Reshaping a nanobody against a Bombilactobacillus DUF2922 protein

The starting design is a nanobody that sits against a helix, a strand and the adjoining loops of its target, a DUF2922 domain-containing protein from Bombilactobacillus. All structures and outcomes here are computed, with each effect drawn from comparing predicted interfaces rather than from measurement.

Target sequence: MRVLQLGFKTQSGKKRSLSLKYIDQNLDAATVLQQMQAIAAAKLFVKNNEEIYFEPVSAKYVETKEVPLF

Starting nanobody: QVQLVESGGGLVQAGGSLRLSCAASGNILKPYIVGWYRQTPGSQRELVATIFYYNGNYAGNTNYVDSVKGRFTISGDNAKNTVYLQMSSLKPEDTAVYYCNLLEFDGSSLPVYDYWGQGTQVTVSS

Modelled complex:
């Protein structure tokens, strides 16, 4: 299972991540950065009087594998 | 699960106009952001325009890349689950496959899903 994890800096400089539910895409870095910039530009994601998805800082795919032992 | 289908592409002479549609099937979680992207062979996808739906309307929140400002207009009809890209004053450099992207959110902190359409070809002849 693979998810696309987007790292943002909040308006106050704290770290915040956002996980995209990935359906079957290998998005390139430029596309992902532009999606993050669109999220930041929306400016509707405000908590505790600050924008939480304010500045894109990282993006990565995260894979998790579970191997049952019993 | 949402499926996106783009339509409205085709061949047009420079200076002409086309209207692209991005139709979504199913119920879309709110708020959401729709983006039009374009891609030429051997290049990365480029964001062209975005619109978002919040609090019952599309008002006030469109963005465009500088190269299309004044020529392209993004709009939406939530009742039809459809977003449009009206393209005017087309230039040969606008030739590309145009893709629709939907970012579907469930509240301010959690996106739910990232969806892409299959693309529609726009060809602008000189």
């Amino acid at each position: 299972m693979r998810v696309l994890q987007l790292g943002f800096k909040t308006q106050s400089g704290k770290k915040r991540s956002l996980s995209l539910k990935y359906i079957d895409q290998n998005l390139d870095a430029a596309t992902v950065l532009q999606q993050m910039q669109a999220i930041a530009a929306a400016k509707l994601f405000v908590k505790n009087n600050e924008e939480i998805y304010f500045e894109p800082v990282s993006a990565k795919y995260v894979e998790t594998k579970e191997v049952p032992l019993f | 699960q949402v499926q996106l289908v783009e339509s409205g592409g085709g061949l047009v002479q420079a200076g002409g106009s086309l209207r692209l549609s991005c139709a979504a099937s199913g119920n879309i979680l709110k708020p959401y952001i729709v983006g039009w992207y374009r891609q030429t062979p051997g290049s990365q996808r480029e964001l062209v325009a975005t619109i978002f739906y919040y609090n019952g309307n599309y008002a006030g929140n469109t963005n465009y890349v500088d190269s299309v400002k004044g020529r392209f207009t993004i709009s939406g009809d939530n009742a039809k689950n459809t977003v449009y890209l009206q393209m005017s004053s087309l230039k040969p450099e606008d030739t590309a496959v145009y893709y629709c992207n939907l970012l579907e959110f469930d509240g301010s902190s959690l996106p739910v899903y990232d969806y892409w359409g299959q693309g529609t070809q726009v060809t602008v002849s000189s």

Numbering runs sequentially along each chain, without an antibody scheme. The nanobody's CDR1 and CDR2 loops meet a greasy target patch around Ile39, Ala42, Leu44 and Phe45. CDR3 reaches from there to the target's Leu20 and Lys21, while the framework hydrogen-bonds to Gln34 on the target helix. Each trial makes substitutions in the nanobody and is compared with the working design, the best one so far.

Is aspartate 114 to phenylalanine affinity-enhancing, affinity-reducing or neutral? Prediction: strongly affinity-reducing. In CDR3, Asp114 rests against the target's Leu20 and hydrogen-bonds to its Gln35. Phenylalanine cannot make that bond, and the variant finds no reliable placement on the target. A rigid aromatic ring may simply be too bulky here.

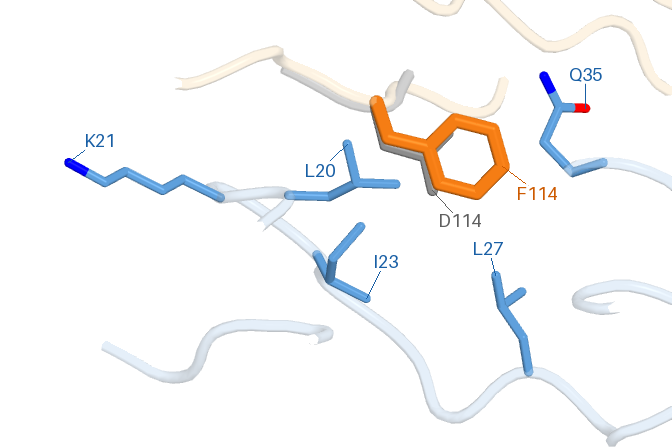
Aspartate 114 to phenylalanine near the target's Leu20 and Gln35, with the old side chain gray, the new one orange and target residues blue. The close-ups each come from a single predicted structure, whose polar contacts are dashed; only those that persist from model to model count as bonds in the text.

Do serine 108 to tyrosine and tyrosine 113 to isoleucine together raise, lower or preserve binding? Prediction: they lower it sharply. These CDR3 positions originally touch the target's Phe45 and Lys21, respectively. One gains a large ring and the other loses one, but with no trustworthy model of the new complex, neither can be singled out.

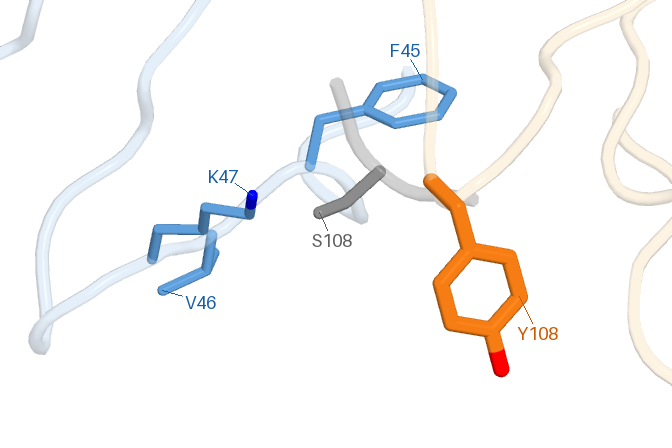
Serine 108 to tyrosine, overlaid on the earlier pose near the target's Phe45, Val46 and Lys47.

Does phenylalanine 52 to alanine make a better binder than the working design? Prediction: yes, it binds better. In CDR2, Phe52 leans on the target's Ala42 and Leu44, which alanine only grazes. Meanwhile the nanobody's Ile33 reaches target Leu44 and its Ser109 reaches target Tyr53, although a few other contacts fade. Removing the rigid ring may let neighboring loops settle more comfortably. Ala52 joins the working design.

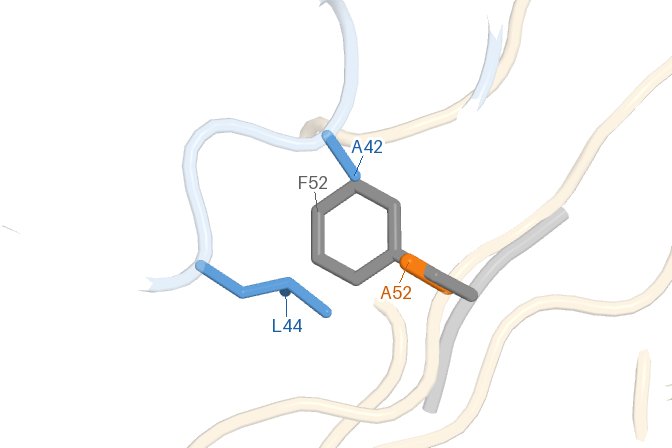
Phenylalanine 52 to alanine beside the target's Ala42 and Leu44.

Is it worth pairing valine 112 to isoleucine with tyrosine 115 to aspartate? Prediction: probably not, as binding falls steeply. In CDR3, Val112 nestles against the target's Leu18 and Leu20 and pairs its backbone with Ser19 and Lys21, like an extra strand. The nanobody's Tyr115 touches target Tyr22. The variant has no dependable pose, and either crowding at the strand or swapping a ring for a charge could be responsible.

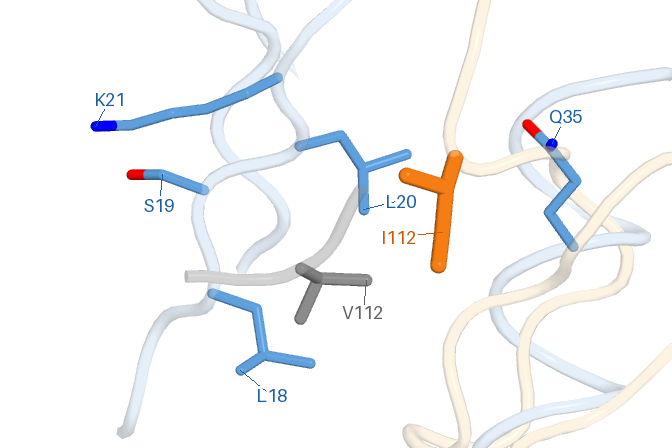
Valine 112 to isoleucine, overlaid on the earlier pose beside the target's Leu18, Ser19, Leu20 and Lys21.

How should tyrosine 115 to phenylalanine be classed for affinity? Prediction: neutral. Either ring lies against the target's Tyr22, so the hydroxyl appears to add little. The working design keeps Tyr115.

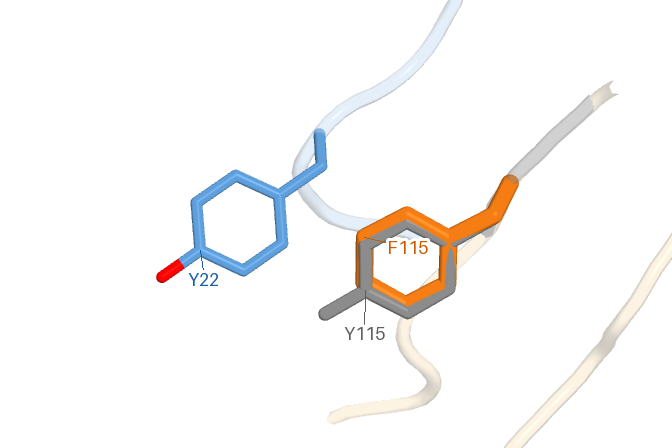
Tyrosine 115 to phenylalanine next to the target's Tyr22.

What do alanine 52 to arginine and serine 109 to threonine do to binding? Prediction: they preserve it. Arg52 reaches across the target's Ala42 and Leu44 and hydrogen-bonds to the Ala42 backbone. In CDR3, Thr109 keeps serine's contact with target Tyr53 and adds Phe45. The extra contacts bring no net gain, so neither substitution is kept, but position 52 apparently has room for a long, flexible side chain.

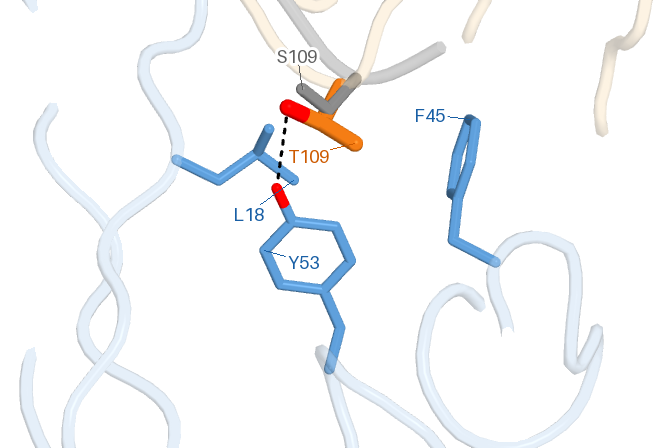
Serine 109 to threonine near the target's Leu18, Phe45 and Tyr53.

Would tyrosine 113 to serine improve on the working design? Prediction: no, it binds worse. Tyr113 lies against the target's Lys21 and Tyr22, whereas serine makes no lasting contact. A broad ring probably suits this spot because it can cover both the lysine's hydrocarbon stem and the neighboring aromatic.

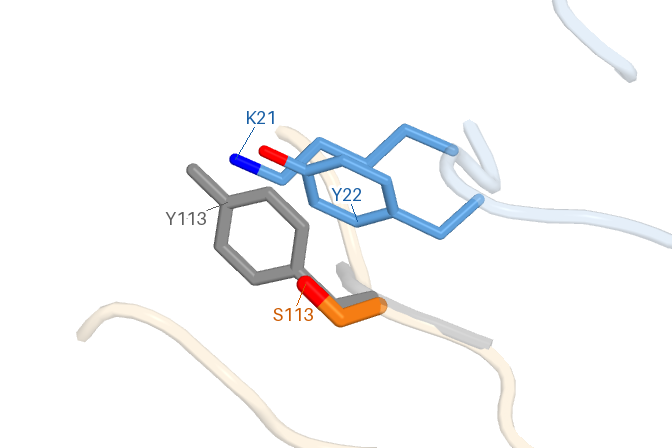
Tyrosine 113 to serine beside the target's Lys21 and Tyr22.

Is tyrosine 113 to leucine plus aspartate 114 to threonine worth making? Prediction: probably not, with a large drop in binding. Leu113 still touches the target's Lys21 and Tyr22. Thr114 meets target Tyr22 but loses aspartate's contact with Leu20, its hydrogen bond to Gln35 and its backbone pairing with Lys21. A loosened strand is a plausible cause, though the two substitutions cannot be separated.

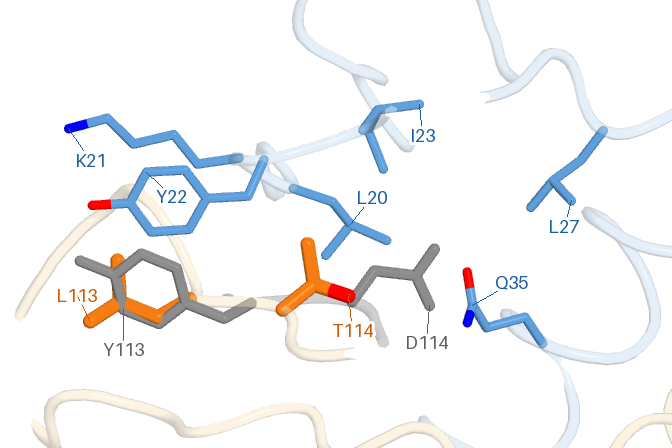
Tyrosine 113 to leucine and aspartate 114 to threonine near the target's Leu20, Lys21, Tyr22 and Gln35.

Does proline 31 to alanine with tyrosine 113 to arginine enhance affinity, reduce it or leave it alone? Prediction: it reduces affinity. In CDR1, Pro31 now rests on the target's Leu44, which alanine scarcely reaches. Arg113 gives up tyrosine's packing and brings a positive charge close to the target's positive Lys21. Repulsion and lost packing may both contribute.

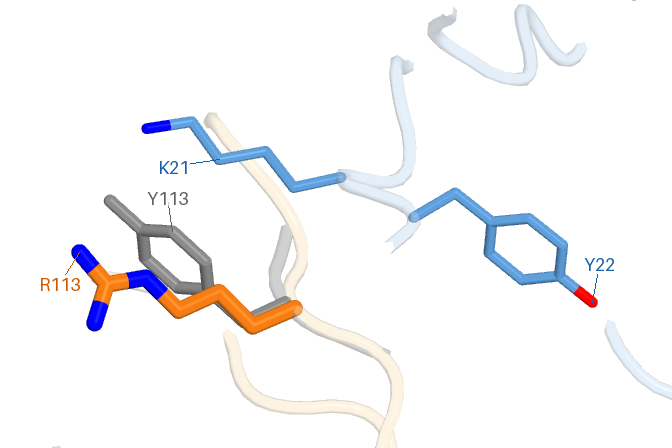
Tyrosine 113 to arginine near the target's Lys21 and Tyr22.

Which way do proline 31 to phenylalanine and serine 108 to valine move binding? Prediction: far downward. Position 31 shifts from the target's Leu44 to Phe45, and Val108 loses serine's faint touch on Phe45. Elsewhere, the nanobody's Tyr54 leaves target Leu44, and its Asp114 unpairs from the backbone of target Lys21. This suggests a wider disturbance that new contacts with target Ala41 do not repay.

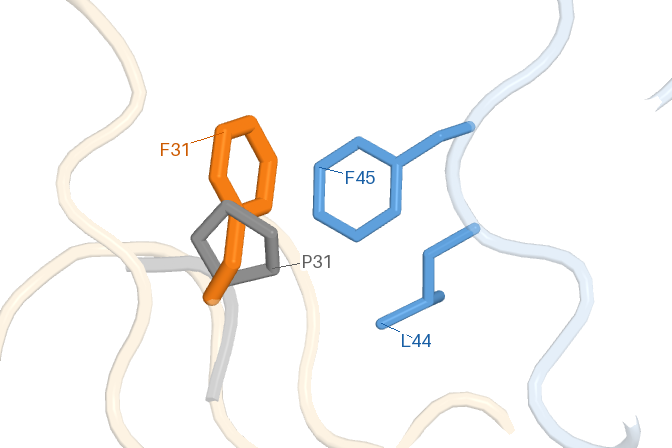
Proline 31 to phenylalanine beside the target's Leu44 and Phe45.

Does proline 31 to isoleucine with leucine 110 to asparagine beat the working design? Prediction: yes, it binds better. Ile31 trades the target's Leu44 for Phe45, a reasonable partner for a branched hydrophobic side chain. In CDR3, Asn110 loses leucine's contact with target Leu18 and has no steady partner. Nearby, the nanobody's Ser108 settles against target Phe45 and hydrogen-bonds through its backbone to Tyr53. Credit belongs to the pair, and both are carried forward.

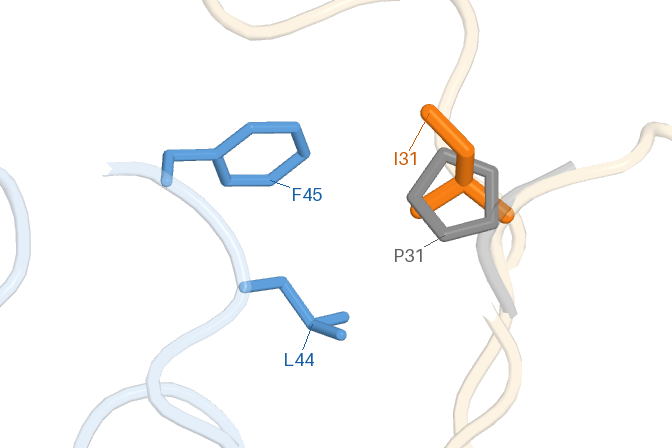
Proline 31 to isoleucine beside the target's Leu44 and Phe45.

Is glycine 107 to threonine a worthwhile substitution? Prediction: probably not, since binding falls. Gly107 in CDR3 only brushes the target's Phe45, and threonine finds no consistent contact. The nanobody's Ile33 and Phe105 both let go of target Leu44, though other contacts appear. Glycine may permit a loop shape that threonine makes less comfortable.

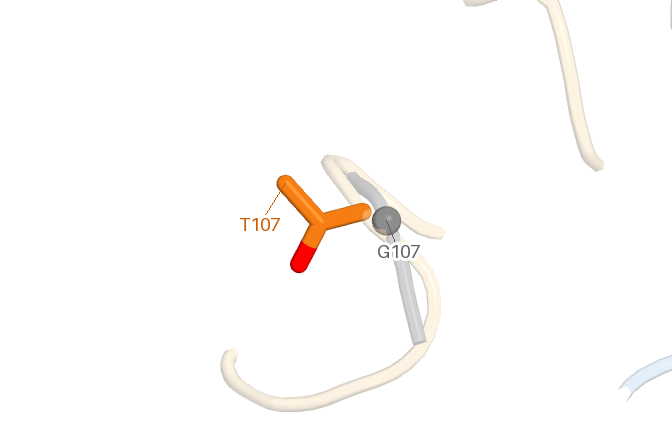
Glycine 107 to threonine, with no target residue close enough to draw.

How does glycine 107 to threonine combined with aspartate 114 to leucine affect affinity? Prediction: it is neutral. Thr107, like glycine, just skims the target's Phe45. Leu114 keeps the backbone pairing with target Lys21 and spreads over Leu20, Tyr22, Leu27 and Gln35. Aspartate's hydrogen bond to target Gln35 goes, but the nanobody's Tyr37 supplies one. Since Thr107 alone is unfavorable, leucine seems to offset it. The working design stays unchanged.

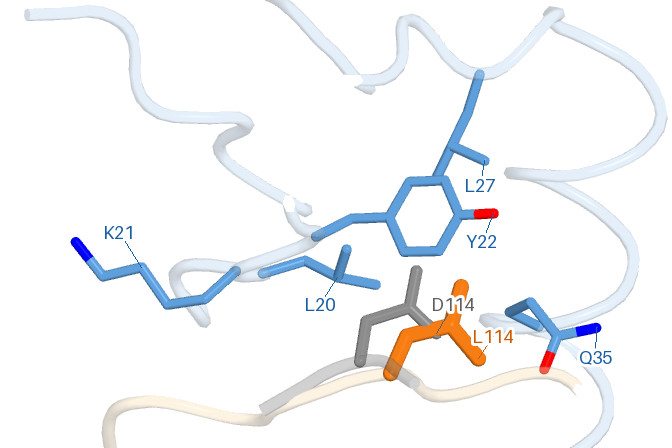
Aspartate 114 to leucine among the target's Leu20, Lys21, Tyr22, Leu27 and Gln35.

Does aspartate 114 to asparagine raise, lower or preserve binding? Prediction: it preserves it. Asparagine no longer touches the target's Tyr22 but retains the Leu20 contact, the Lys21 backbone pairing and the hydrogen bond to Gln35. The negative charge therefore seems dispensable, but removing it offers no advantage, and Asp114 stays.

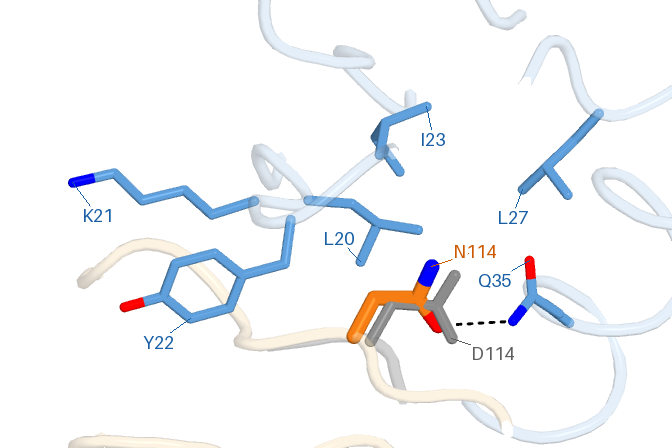
Aspartate 114 to asparagine near the target's Leu20, Lys21 and Gln35.

Is the variant with phenylalanine 105 to proline and aspartate 114 to arginine a better binder? Prediction: no, it binds much worse. In CDR3, Phe105 covers the target's Ile39, Leu44 and Phe45. Proline removes that ring and constrains the backbone, while arginine puts a long, positive side chain beside the paired strand. No convincing complex emerges, so the cause remains uncertain.

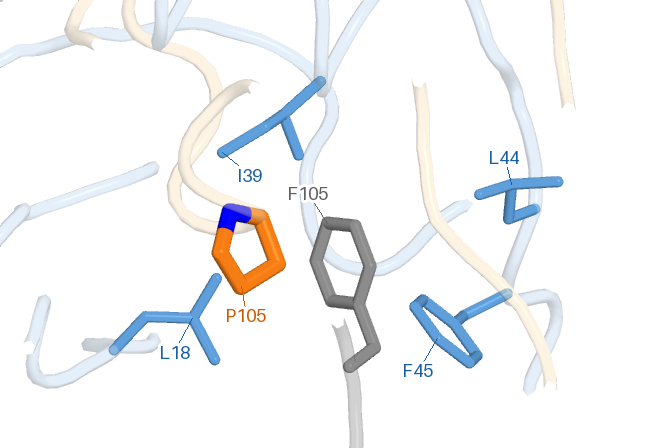
Phenylalanine 105 to proline, overlaid on the earlier pose near the target's Leu18, Ile39, Leu44 and Phe45.

Is proline 111 to serine together with aspartate 114 to leucine worth it? Prediction: probably yes, as binding improves. In CDR3, Ser111 touches the target's Lys21 just as proline does. Leu114 keeps its backbone pairing with target Lys21 and lies against Tyr22, Leu27 and Gln35, a largely nonpolar setting. The framework also shifts, with its Leu47 leaving target Gln34 and its Tyr37 engaging Gln34 and Gln35. Leucine's earlier showing suggests it helps, though serine may contribute too. Both enter the working design.

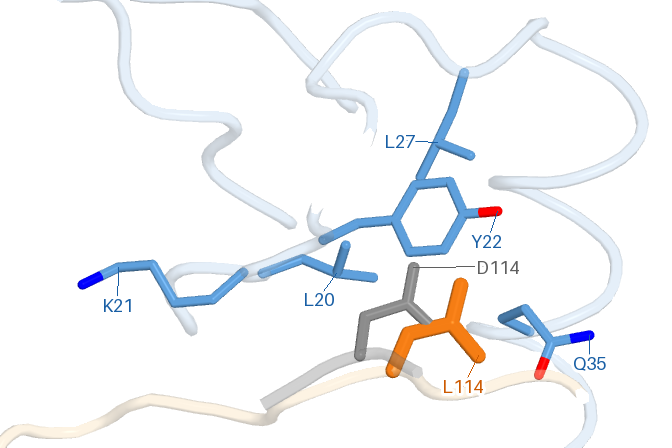
Aspartate 114 to leucine near the target's Lys21, Tyr22, Leu27 and Gln35.

The best design overall carries Ile31, Ala52, Asn110, Ser111 and Leu114. It is predicted to bind far better than the start, with a confidently modelled interface in which Asn110 now hydrogen-bonds to the target's Tyr53 and to the backbone of its Ser17 and Ser19.

Final nanobody: QVQLVESGGGLVQAGGSLRLSCAASGNILKIYIVGWYRQTPGSQRELVATIAYYNGNYAGNTNYVDSVKGRFTISGDNAKNTVYLQMSSLKPEDTAVYYCNLLEFDGSSNSVYLYWGQGTQVTVSS

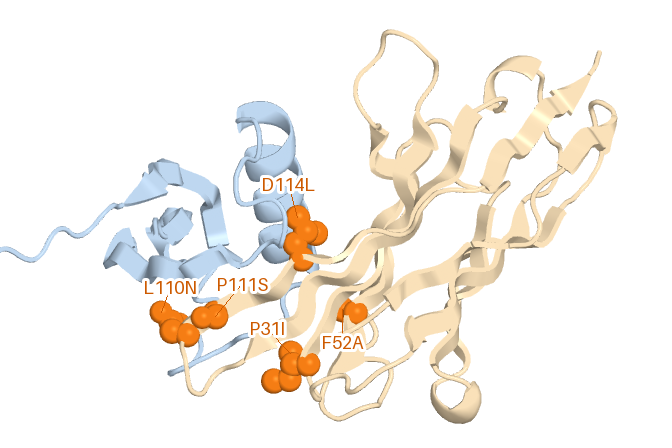
The whole final complex, with the target pale blue, the nanobody pale orange and side chains that differ from the start as orange spheres.

For this target, the predictions favor a CDR3 that pairs backbone to backbone with the strand from Ser19 to Lys21. Along that stretch of the nanobody, they favor a compact hydrophobic valine at 112, tyrosine at 113 against target Lys21, and leucine at 114, where aspartate and asparagine also fit. Either tyrosine or phenylalanine serves at 115. The target's patch of Ile39, Leu44 and Phe45 is best covered by the nanobody's hydrophobic Ile31, Ile33, Tyr54 and Phe105, while its Tyr37 and Asn101 provide polar partners for target Gln35.

The predictions argue against phenylalanine at nanobody positions 52 and 114, serine at 113 and threonine in place of Gly107. Less firmly, because the evidence comes from paired substitutions, they discourage a positive charge beside the target's Lys21 and removing the ring of the nanobody's Phe105.